# Fitting an antibody to a DUF2829 surface

This site on a DUF2829 domain-containing protein from Bacillota posed a mixed chemical problem. Aromatic, aliphatic and proline side chains lay among glutamates and exposed loop backbone, so an antibody Fv had to cover greasy surface without leaving polar groups buried and unpaired. All structures and binding effects described here were predicted by computer, not measured at the bench.

Target: MNIIEAIKKALQENKAITNPDDLEGGLAFLPTNSDCFGIVLMPTEPILDRKDGISTEVWQAPGRFWNPRAADLLREDWELV

Starting Fv: VH: EVKLLESGPGLVQPSQTLSLTCTVSGFSLTKYIVSWVRQPPGKGLEWIAAIFRKGGTNYNSALKSRLSINRDTSKSQVFLKMNSLQTEDTAIYFCTRIGIRWDIDYWGPGTMVTVSS VL: DIQMTQSPPSLSASLGDKVTITCQASQDIFFLLAWYQQKPGKAPRQLIRYAELTDLGTPSRFSGSGSGRDFSFSISNVASEDIASYYCLQLYSLNTFGAGTKLEIK

Predicted complex (target, then binder):
């Protein structure tokens, strides 16, 4: 799907969108019409945080107001998640 | 059509090891996280383990020392082992699929495991 | 670990009532909470995810709200088919369920 089709369907189904590259990187995007949130960046996997020689899994908070690059808008492999 | 189906021994004795298999269809294990949730009779839901898209694993901290989750992506199977069973481990065990962020979007029908001497 | 405090543990309602169930998280989980319905002898079903987003097929009388630590789930116009146990689930990190609320019709 292109991004317009993906966003329309995600809003109808209360789902998020992603693509193969962002999914591999552990990221999805939740469309909203909210002036407070915009399109939400949703980390889907934890990251490793190393402190004092110890690695722990840390879950990142969602981000507000996804700032897409032109390539993000132009890709045709968007899918619902 | 997304489906998950659990299989297991039904009845096991204390101190033995539980082995459960979840067979999935309609999605790839390399694209979705699969987890296990259990429910003792008449009690609430308890998350127990997950296996991530790339094969990493996470466990409920209270059970971690007794748990192992593995998979065979070519057979679409996820395996759960629990050592040193006790009667308190009697529960229905559900295989689940995670949507995008820990939201459980599909549940198997569950398999009953009874731990009794 | 994130703890979820769900209340009440049980609830009795008349047909047509509005009921409200609450969950409180031990830390800020933003909007990362889901609500599940479990009818006797069945696997749970997701009704609402991300605090307020209803899944396809969820009746419009079900609603969710909240963010941060405090969340609410409401059923307006309770019907006999709503007899079930209801669970919240935090979605921020490793899943933690609330203890559940059993809804009965009197």
């Amino acid at each position: 799907m292109n991004i317009i089709e993906a966003i329309k369907k995600a809003l109808q189904e209360n789902k998020a969108i992603t693509n193969p590259d962002d999914l591999e990187g552990g990221l999805a995007f939740l469309p909203t019409n909210s002036d407070c949130f915009g399109i939400v960046l949703m980390p889907t996997e934890p990251i490793l945080d190393r402190k004092d020689g110890i690695s722990t899994e840390v879950w990142q908070a969602p981000g507000r107001f996804w700032n897409p690059r032109a390539a993000d808008l132009l890709r045709e492999d968007w899918e619902l998640v | 059509e997304v489906k998950l189906l659990e299989s297991g021994p039904g009845l096991v004795q204390p101190s033995q090891t539980l082995s459960l298999t979840c067979t999935v269809s309609g999605f790839s294990l390399t694209k979705y996280i699969v987890s296990w949730v259990r429910q003792p009779p008449g009690k609430g839901l308890e998350w127990i383990a997950a296996i991530f898209r790339k094969g990493g694993t996470n466990y409920n901290s209270a059970l971690k020392s007794r748990l192992s989750i593995n998979r065979d992506t070519s057979k679409s199977q996820v395996f759960l082992k629990m050592n040193s069973l006790q009667t308190e481990d009697t529960a229905i065990y559900f295989c689940t699929r995670i949507g995008i962020r820990w939201d459980i979007d599909y549940w198997g029908p569950g398999t009953m495991v009874t731990v009794s001497s | 670990d994130i703890q979820m405090t769900q209340s009440p543990p049980s609830l009795s309602a008349s047909l047509g009532d509005k009921v409200t169930i609450t969950c409180q998280a031990s830390q800020d989980i933003f909007f990362l909470l889901a609500w599940y319905q479990q009818k006797p002898g069945k696997a749970p079903r997701q009704l609402i995810r991300y605090a307020e987003l209803t899944d396809l097929g969820t009746p419009s009388r079900f609603s969710g709200s909240g963010s941060g630590r405090d969340f609410s789930f409401s059923i307006s116009n309770v019907a006999s088919e709503d007899i079930a146990s209801y669970y919240c689930l935090q979605l921020y990190s490793l899943n933690t369920f609330g203890a559940g609320t059993k809804l009965e019709i009197k």

Binder residues carry HC (heavy chain) or LC (light chain), and unprefixed residues belong to the target. Numbering is sequential along each chain. A script chose the mutations and applied each set to the best design so far, the incumbent.

## Design 1: HC F52D, HC R101S

HC F52, in CDR-H2, originally lay against P46 and W59. HC R101, in CDR-H3, touched M42 and W59 and hydrogen-bonded to the P43 and Q60 backbone. The two mutations brought a large predicted loss. No reliable pose emerged, but stripping two large neighbours from W59 was a plausible cause.

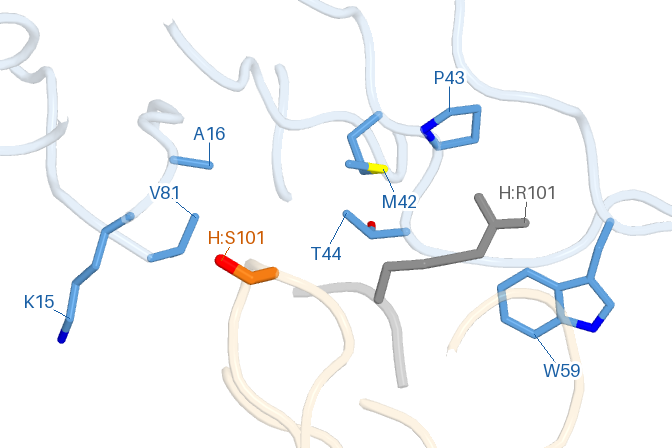
HC R101S overlaid on the earlier pose, with the old side chain gray, the new one orange, and target residues including M42, P43 and W59 blue. The close-ups each come from a single predicted structure, whose polar contacts are dashed; the description keeps to bonds found in a majority of the models.

## Design 2: HC I100L, LC Y50G, LC Y92P, LC L94F

HC I100 touched A16, LC Y50 covered L30 and M42, and LC Y92 contacted W59 and bonded to its backbone. LC L94 had no lasting partner. This design underperformed badly in silico. Its placement was uncertain, though trading two tyrosines for glycine and proline could have cost both packing and loop shape.

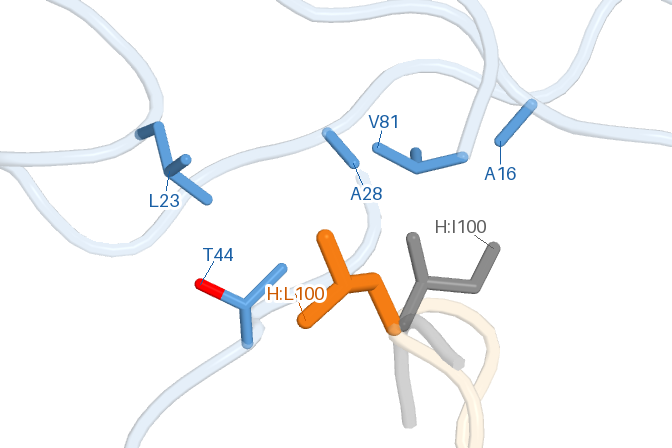
HC I100L near target A16, L23 and V81.

## Design 3: HC R53A, LC F31I

HC R53 rested on L23 and formed a salt bridge with E45, while LC F31, in CDR-L1, met F37, V40 and P62. Shrinking both was expected to reduce affinity sharply. Without a trustworthy pose, the lost charge pair was only a suspect.

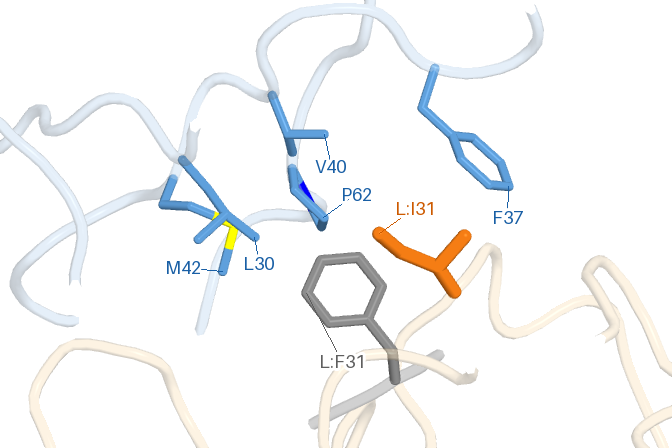
LC F31I beside target F37, V40 and P62.

## Design 4: HC G56Y, HC G99Y, LC F30I, LC L53R

Neither glycine had a steady contact. LC F30 lay on A61 and P62, and LC L53, in CDR-L2, grazed L30. The result was a predicted gain, and this design replaced the starting Fv as incumbent.

In a shifted pose, HC Y56 reached P46 and E57, while HC Y99 met K15 and V81 and bonded to the A16 and V81 backbone. LC I30 moved onto F37 and V40, LC R53 touched N14 and bonded to the P31 backbone, and LC D28 paired with R64. The broader footprint probably outweighed a few lost contacts, though no single mutation could be credited.

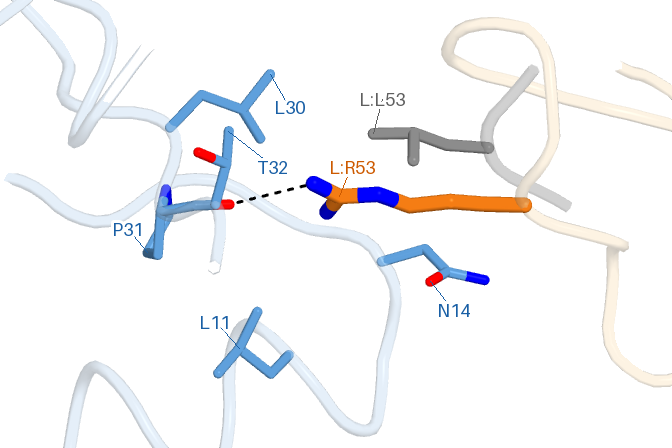
LC L53R with target N14, L30 and P31.

## Design 5: LC D28S, LC Y50D

LC D28 held the salt bridge to R64, and LC Y50 covered L30. These mutations were expected to hurt. LC S28 found no stable partner, LC D50 only brushed N14 and L30, and HC Y99 lost contacts too. Breaking a charge pair while putting a carboxylate beside leucine was the likely cost.

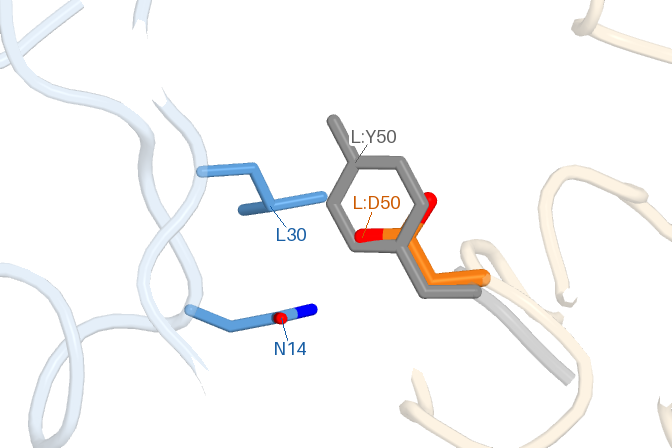
LC Y50D next to target N14 and L30.

## Design 6: HC N58R, HC R101L, LC F31I

HC N58 skimmed E57 and W59. HC R101 touched M42, W59 and P62 and still made its backbone bonds, while LC F31 spanned L30, T32, F37 and V40. The combination outperformed the incumbent in silico and took its place.

HC R58 settled against W59, HC L101 contacted M42, P43 and P62, and LC I31 kept only F37. Leucine may have suited the methionine and prolines by avoiding the cost of desolvating a charge. LC F31I, also present in design 3, was evidently tolerable in this setting.

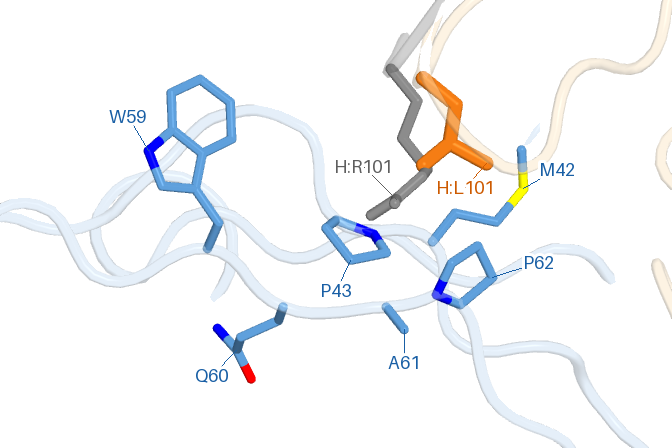
HC R101L among target M42, P43, W59 and P62.

## Design 7: HC F52L, LC I30F, LC Y50H

HC F52 now touched E45 and W59, LC I30 nestled among F37, V40, P62, G63 and R64, and LC Y50 covered L30 and M42. A large predicted loss followed. HC L52 left W59 for E57, LC F30 missed G63, and LC H50 retained only L30. HC R58 also came off W59, suggesting a poorer fit for CDR-H2.

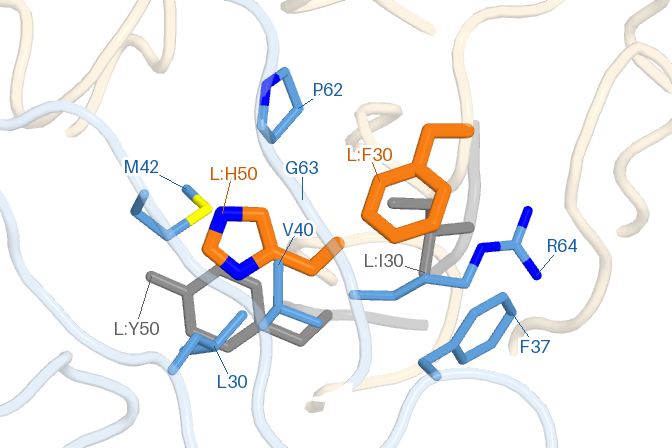
LC I30F and LC Y50H with target L30, F37, M42 and P62.

## Design 8: HC L101F, LC I31L, LC R53I, LC T54V

HC L101 sat against M42, P43 and P62, and LC I31 against F37. LC R53 engaged N14 and P31, and the LC T54 backbone bonded to N14. In silico, the variant underperformed by a wide margin.

HC F101 kept only P43, LC L31 stayed on F37, and the hydrogen bonds from both mutated CDR-L2 positions disappeared. The ring may have been too bulky near M42, and isoleucine's side chain could not donate a bond to P31.

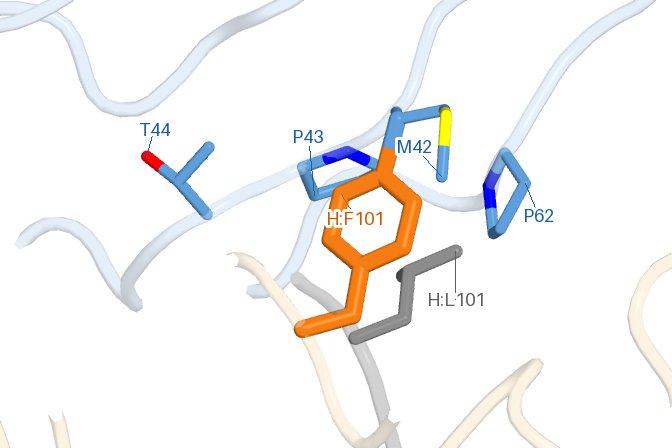
HC L101F beside target M42, P43 and P62.

## Design 9: HC F52I, LC I30V

HC F52 contacted E45 and W59, and LC I30 bridged from F37 and V40 to the P62–R64 loop. The pair of mutations was expected to reduce affinity greatly. HC I52 touched P46 and W59, but HC R58 lost W59 and LC V30 held only F37. Hydrophobicity alone seemed insufficient without the matching reach and shape.

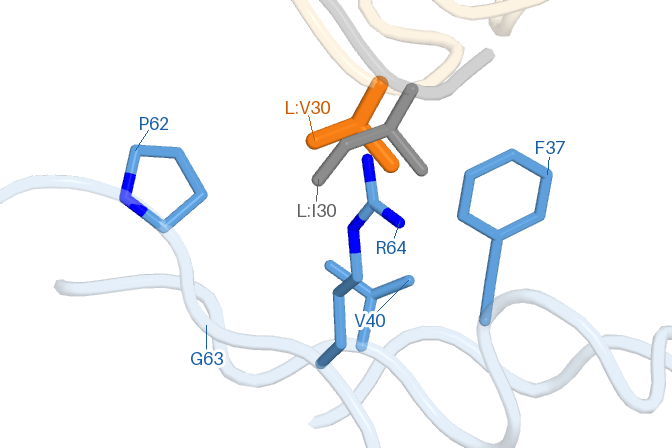
LC I30V facing target F37, V40 and P62.

## Design 10: HC F52N, HC K54R, LC L32V, LC R53H

HC F52 and HC K54 both touched E45, the former also meeting W59. LC L32 lay on P62, and LC R53 engaged N14 and P31. Together, the mutations gave a predicted loss.

HC R54 formed salt bridges with E24 and E45, LC V32 added M42, and LC H53 bonded to N14 instead of P31. HC N52, however, scarcely reached the target. The new polar contacts apparently could not repay the lost aromatic packing and backbone bonds.

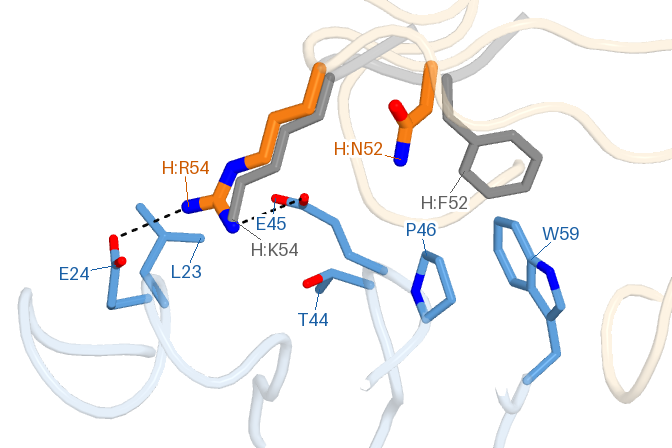
HC K54R and HC F52N near target E24, E45 and W59.

## Design 11: HC I33V, HC I100Y, LC D28I

HC I33, in CDR-H1, grazed T44, HC I100 touched M42 and V81, and LC D28 paired with R64. This set was expected to hurt substantially. The pose moved, with HC V33 brushing W59, HC Y100 adding T44 and LC I28 landing on F37. Extra bulk in CDR-H3 or the missing salt bridge may have driven the shift, which also rearranged the CDR-H2 contacts.

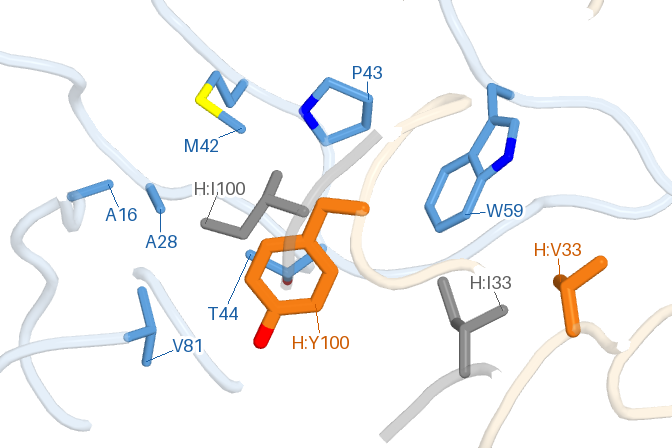
HC I100Y and HC I33V with target M42, T44, W59 and V81.

## Design 12: HC Y56A, LC R53Y

HC Y56 covered P46, L48 and E57, while LC R53 lay along N14 and bonded to P31. The design underperformed in silico. HC A56 hardly reached E57, and LC Y53 kept N14 without the backbone bond. Either loss could have explained the result.

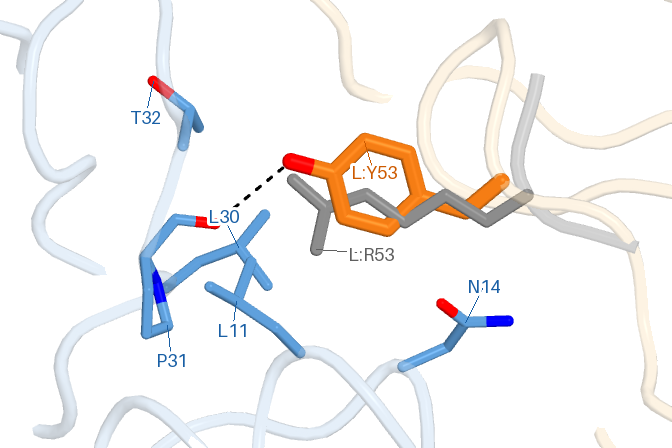
LC R53Y beside target N14 and P31.

## Design 13: HC Y56K, LC Y92I

HC Y56 lay across P46, L48 and E57, and LC Y92, in CDR-L3, across A61 and P62. Replacing them was expected to reduce affinity. HC K56 gained a salt bridge to E57 but gave up P46 and L48, LC I92 kept only P62, and HC R53 lost its bridge to E45. An exposed charge pair was probably a poor trade for broad ring contacts.

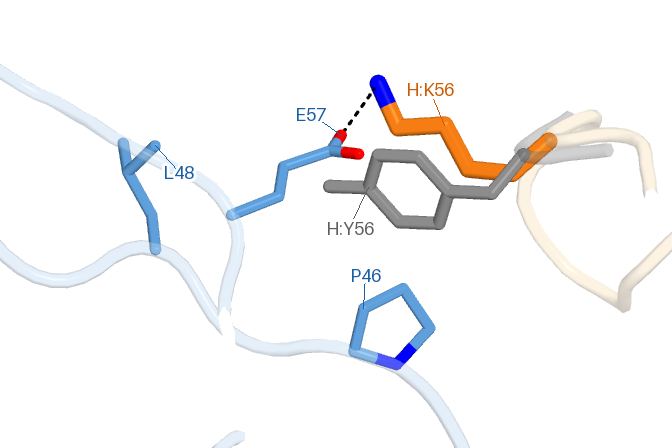
HC Y56K with target P46, L48 and E57.

## Design 14: HC L101V, LC R49K

HC L101 contacted M42, P43 and P62, and the framework residue LC R49 touched N14 and bonded to its backbone. These mutations were expected to enhance affinity, and the design became the incumbent.

HC V101 touched only M42 and LC K49 preserved the N14 interactions, so local contacts did not explain the gain. Elsewhere, HC R53 and HC K54 regained bonds to the L23 and E24 backbone, perhaps because the heavy chain settled differently around the smaller valine.

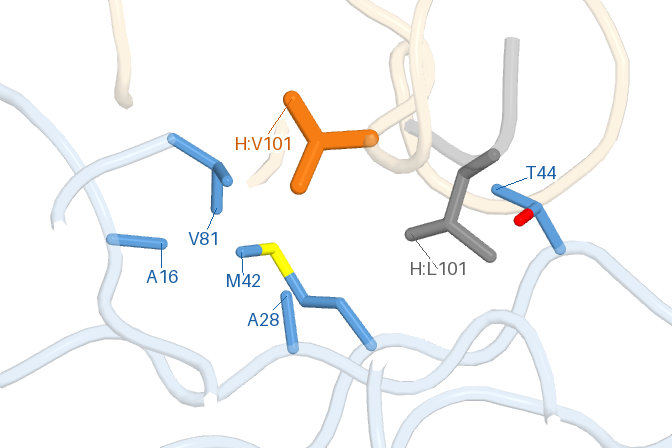
HC L101V near target M42 and T44, with the old binder overlaid on the new pose.

## Design 15: HC Y56G, HC Y99G, HC V101L, LC I30S

HC Y56 covered P46, E57 and W59, HC Y99 met L23 and V81, and HC V101 touched M42. LC I30 still linked F37 and V40 with the P62–R64 loop. The predicted loss was large. The glycines made little or no contact and LC S30 kept only F37, although HC L101 added A16. Removing so much packing surface was the likeliest cause.

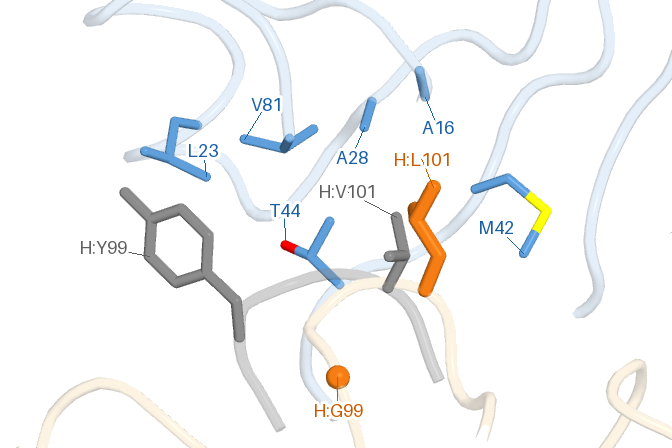
HC V101L and HC Y99G among target A16, L23, M42 and V81.

## Design 16: HC F52V, HC Y99T, LC R53Q

HC F52 rested on T44 and W59, HC Y99 on L23 and V81, and LC R53 on N14, with its bond to P31. The changes were expected to hurt. HC V52 merely brushed W59, HC T99 had no steady partner, and LC Q53 lost the P31 bond. HC I100 also shed contacts, so the smaller side chains probably left a looser interface.

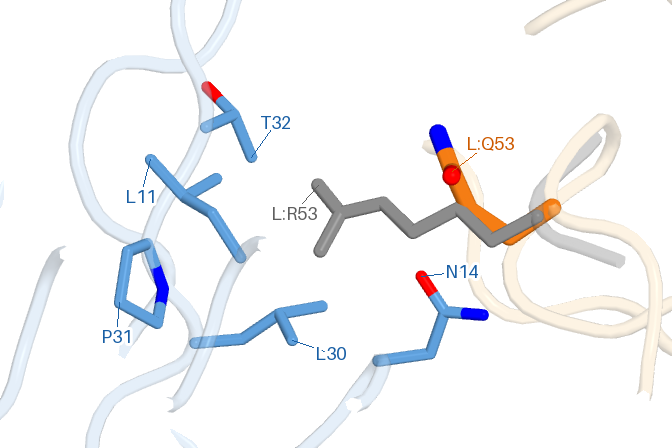
LC R53Q next to target N14 and P31.

## The resulting Fv

Design 14 was the best overall, with a confidently modelled interface and a large predicted gain over the start. It carried HC G56Y, HC N58R, HC G99Y, HC R101V, LC F30I, LC F31I, LC R49K and LC L53R.

Final Fv: VH: EVKLLESGPGLVQPSQTLSLTCTVSGFSLTKYIVSWVRQPPGKGLEWIAAIFRKGYTRYNSALKSRLSINRDTSKSQVFLKMNSLQTEDTAIYFCTRIYIVWDIDYWGPGTMVTVSS VL: DIQMTQSPPSLSASLGDKVTITCQASQDIIILLAWYQQKPGKAPRQLIKYAERTDLGTPSRFSGSGSGRDFSFSISNVASEDIASYYCLQLYSLNTFGAGTKLEIK

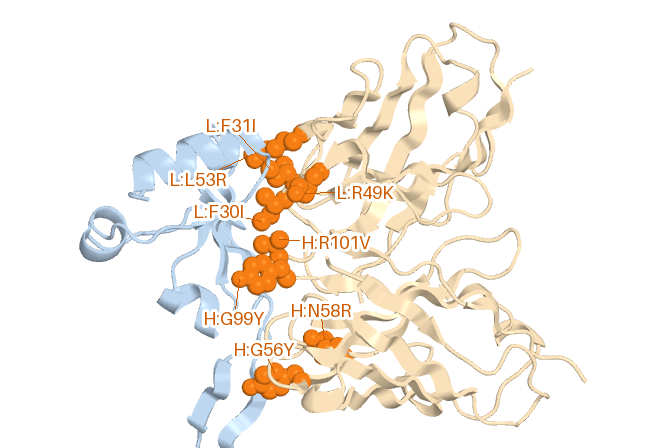
The final complex, with the target pale blue, the binder pale orange and side chains that differ from the start as orange spheres.

## What this target wanted

The predictions favored aromatic rings at HC 52 and HC 56 around W59 and P46, with HC R58 alongside. In CDR-H3 they favored tyrosine at HC 99 and isoleucine at HC 100 over L23 and V81, and a compact aliphatic residue at HC 101 against M42. On the light chain, isoleucine at LC 30 fitted between F37, V40 and the P62–R64 loop, while tyrosine at LC 50 covered L30.

Around that packing, the favored polar residues had specific partners. HC R53 and HC K54 met the acidic patch of E24 and E45, LC D28 paired with R64, and LC K49 and LC R53 bonded to the N14 and P31 backbone.

Because mutations always came in groups, these preferences remained inferences. Still, every design that replaced HC F52, HC Y56, HC Y99, LC D28, LC I30, LC Y50 or LC R53 underperformed in silico. The predictions argued against trimming those aromatics, putting rings at HC 100 or HC 101, and giving up packing to gain a salt bridge.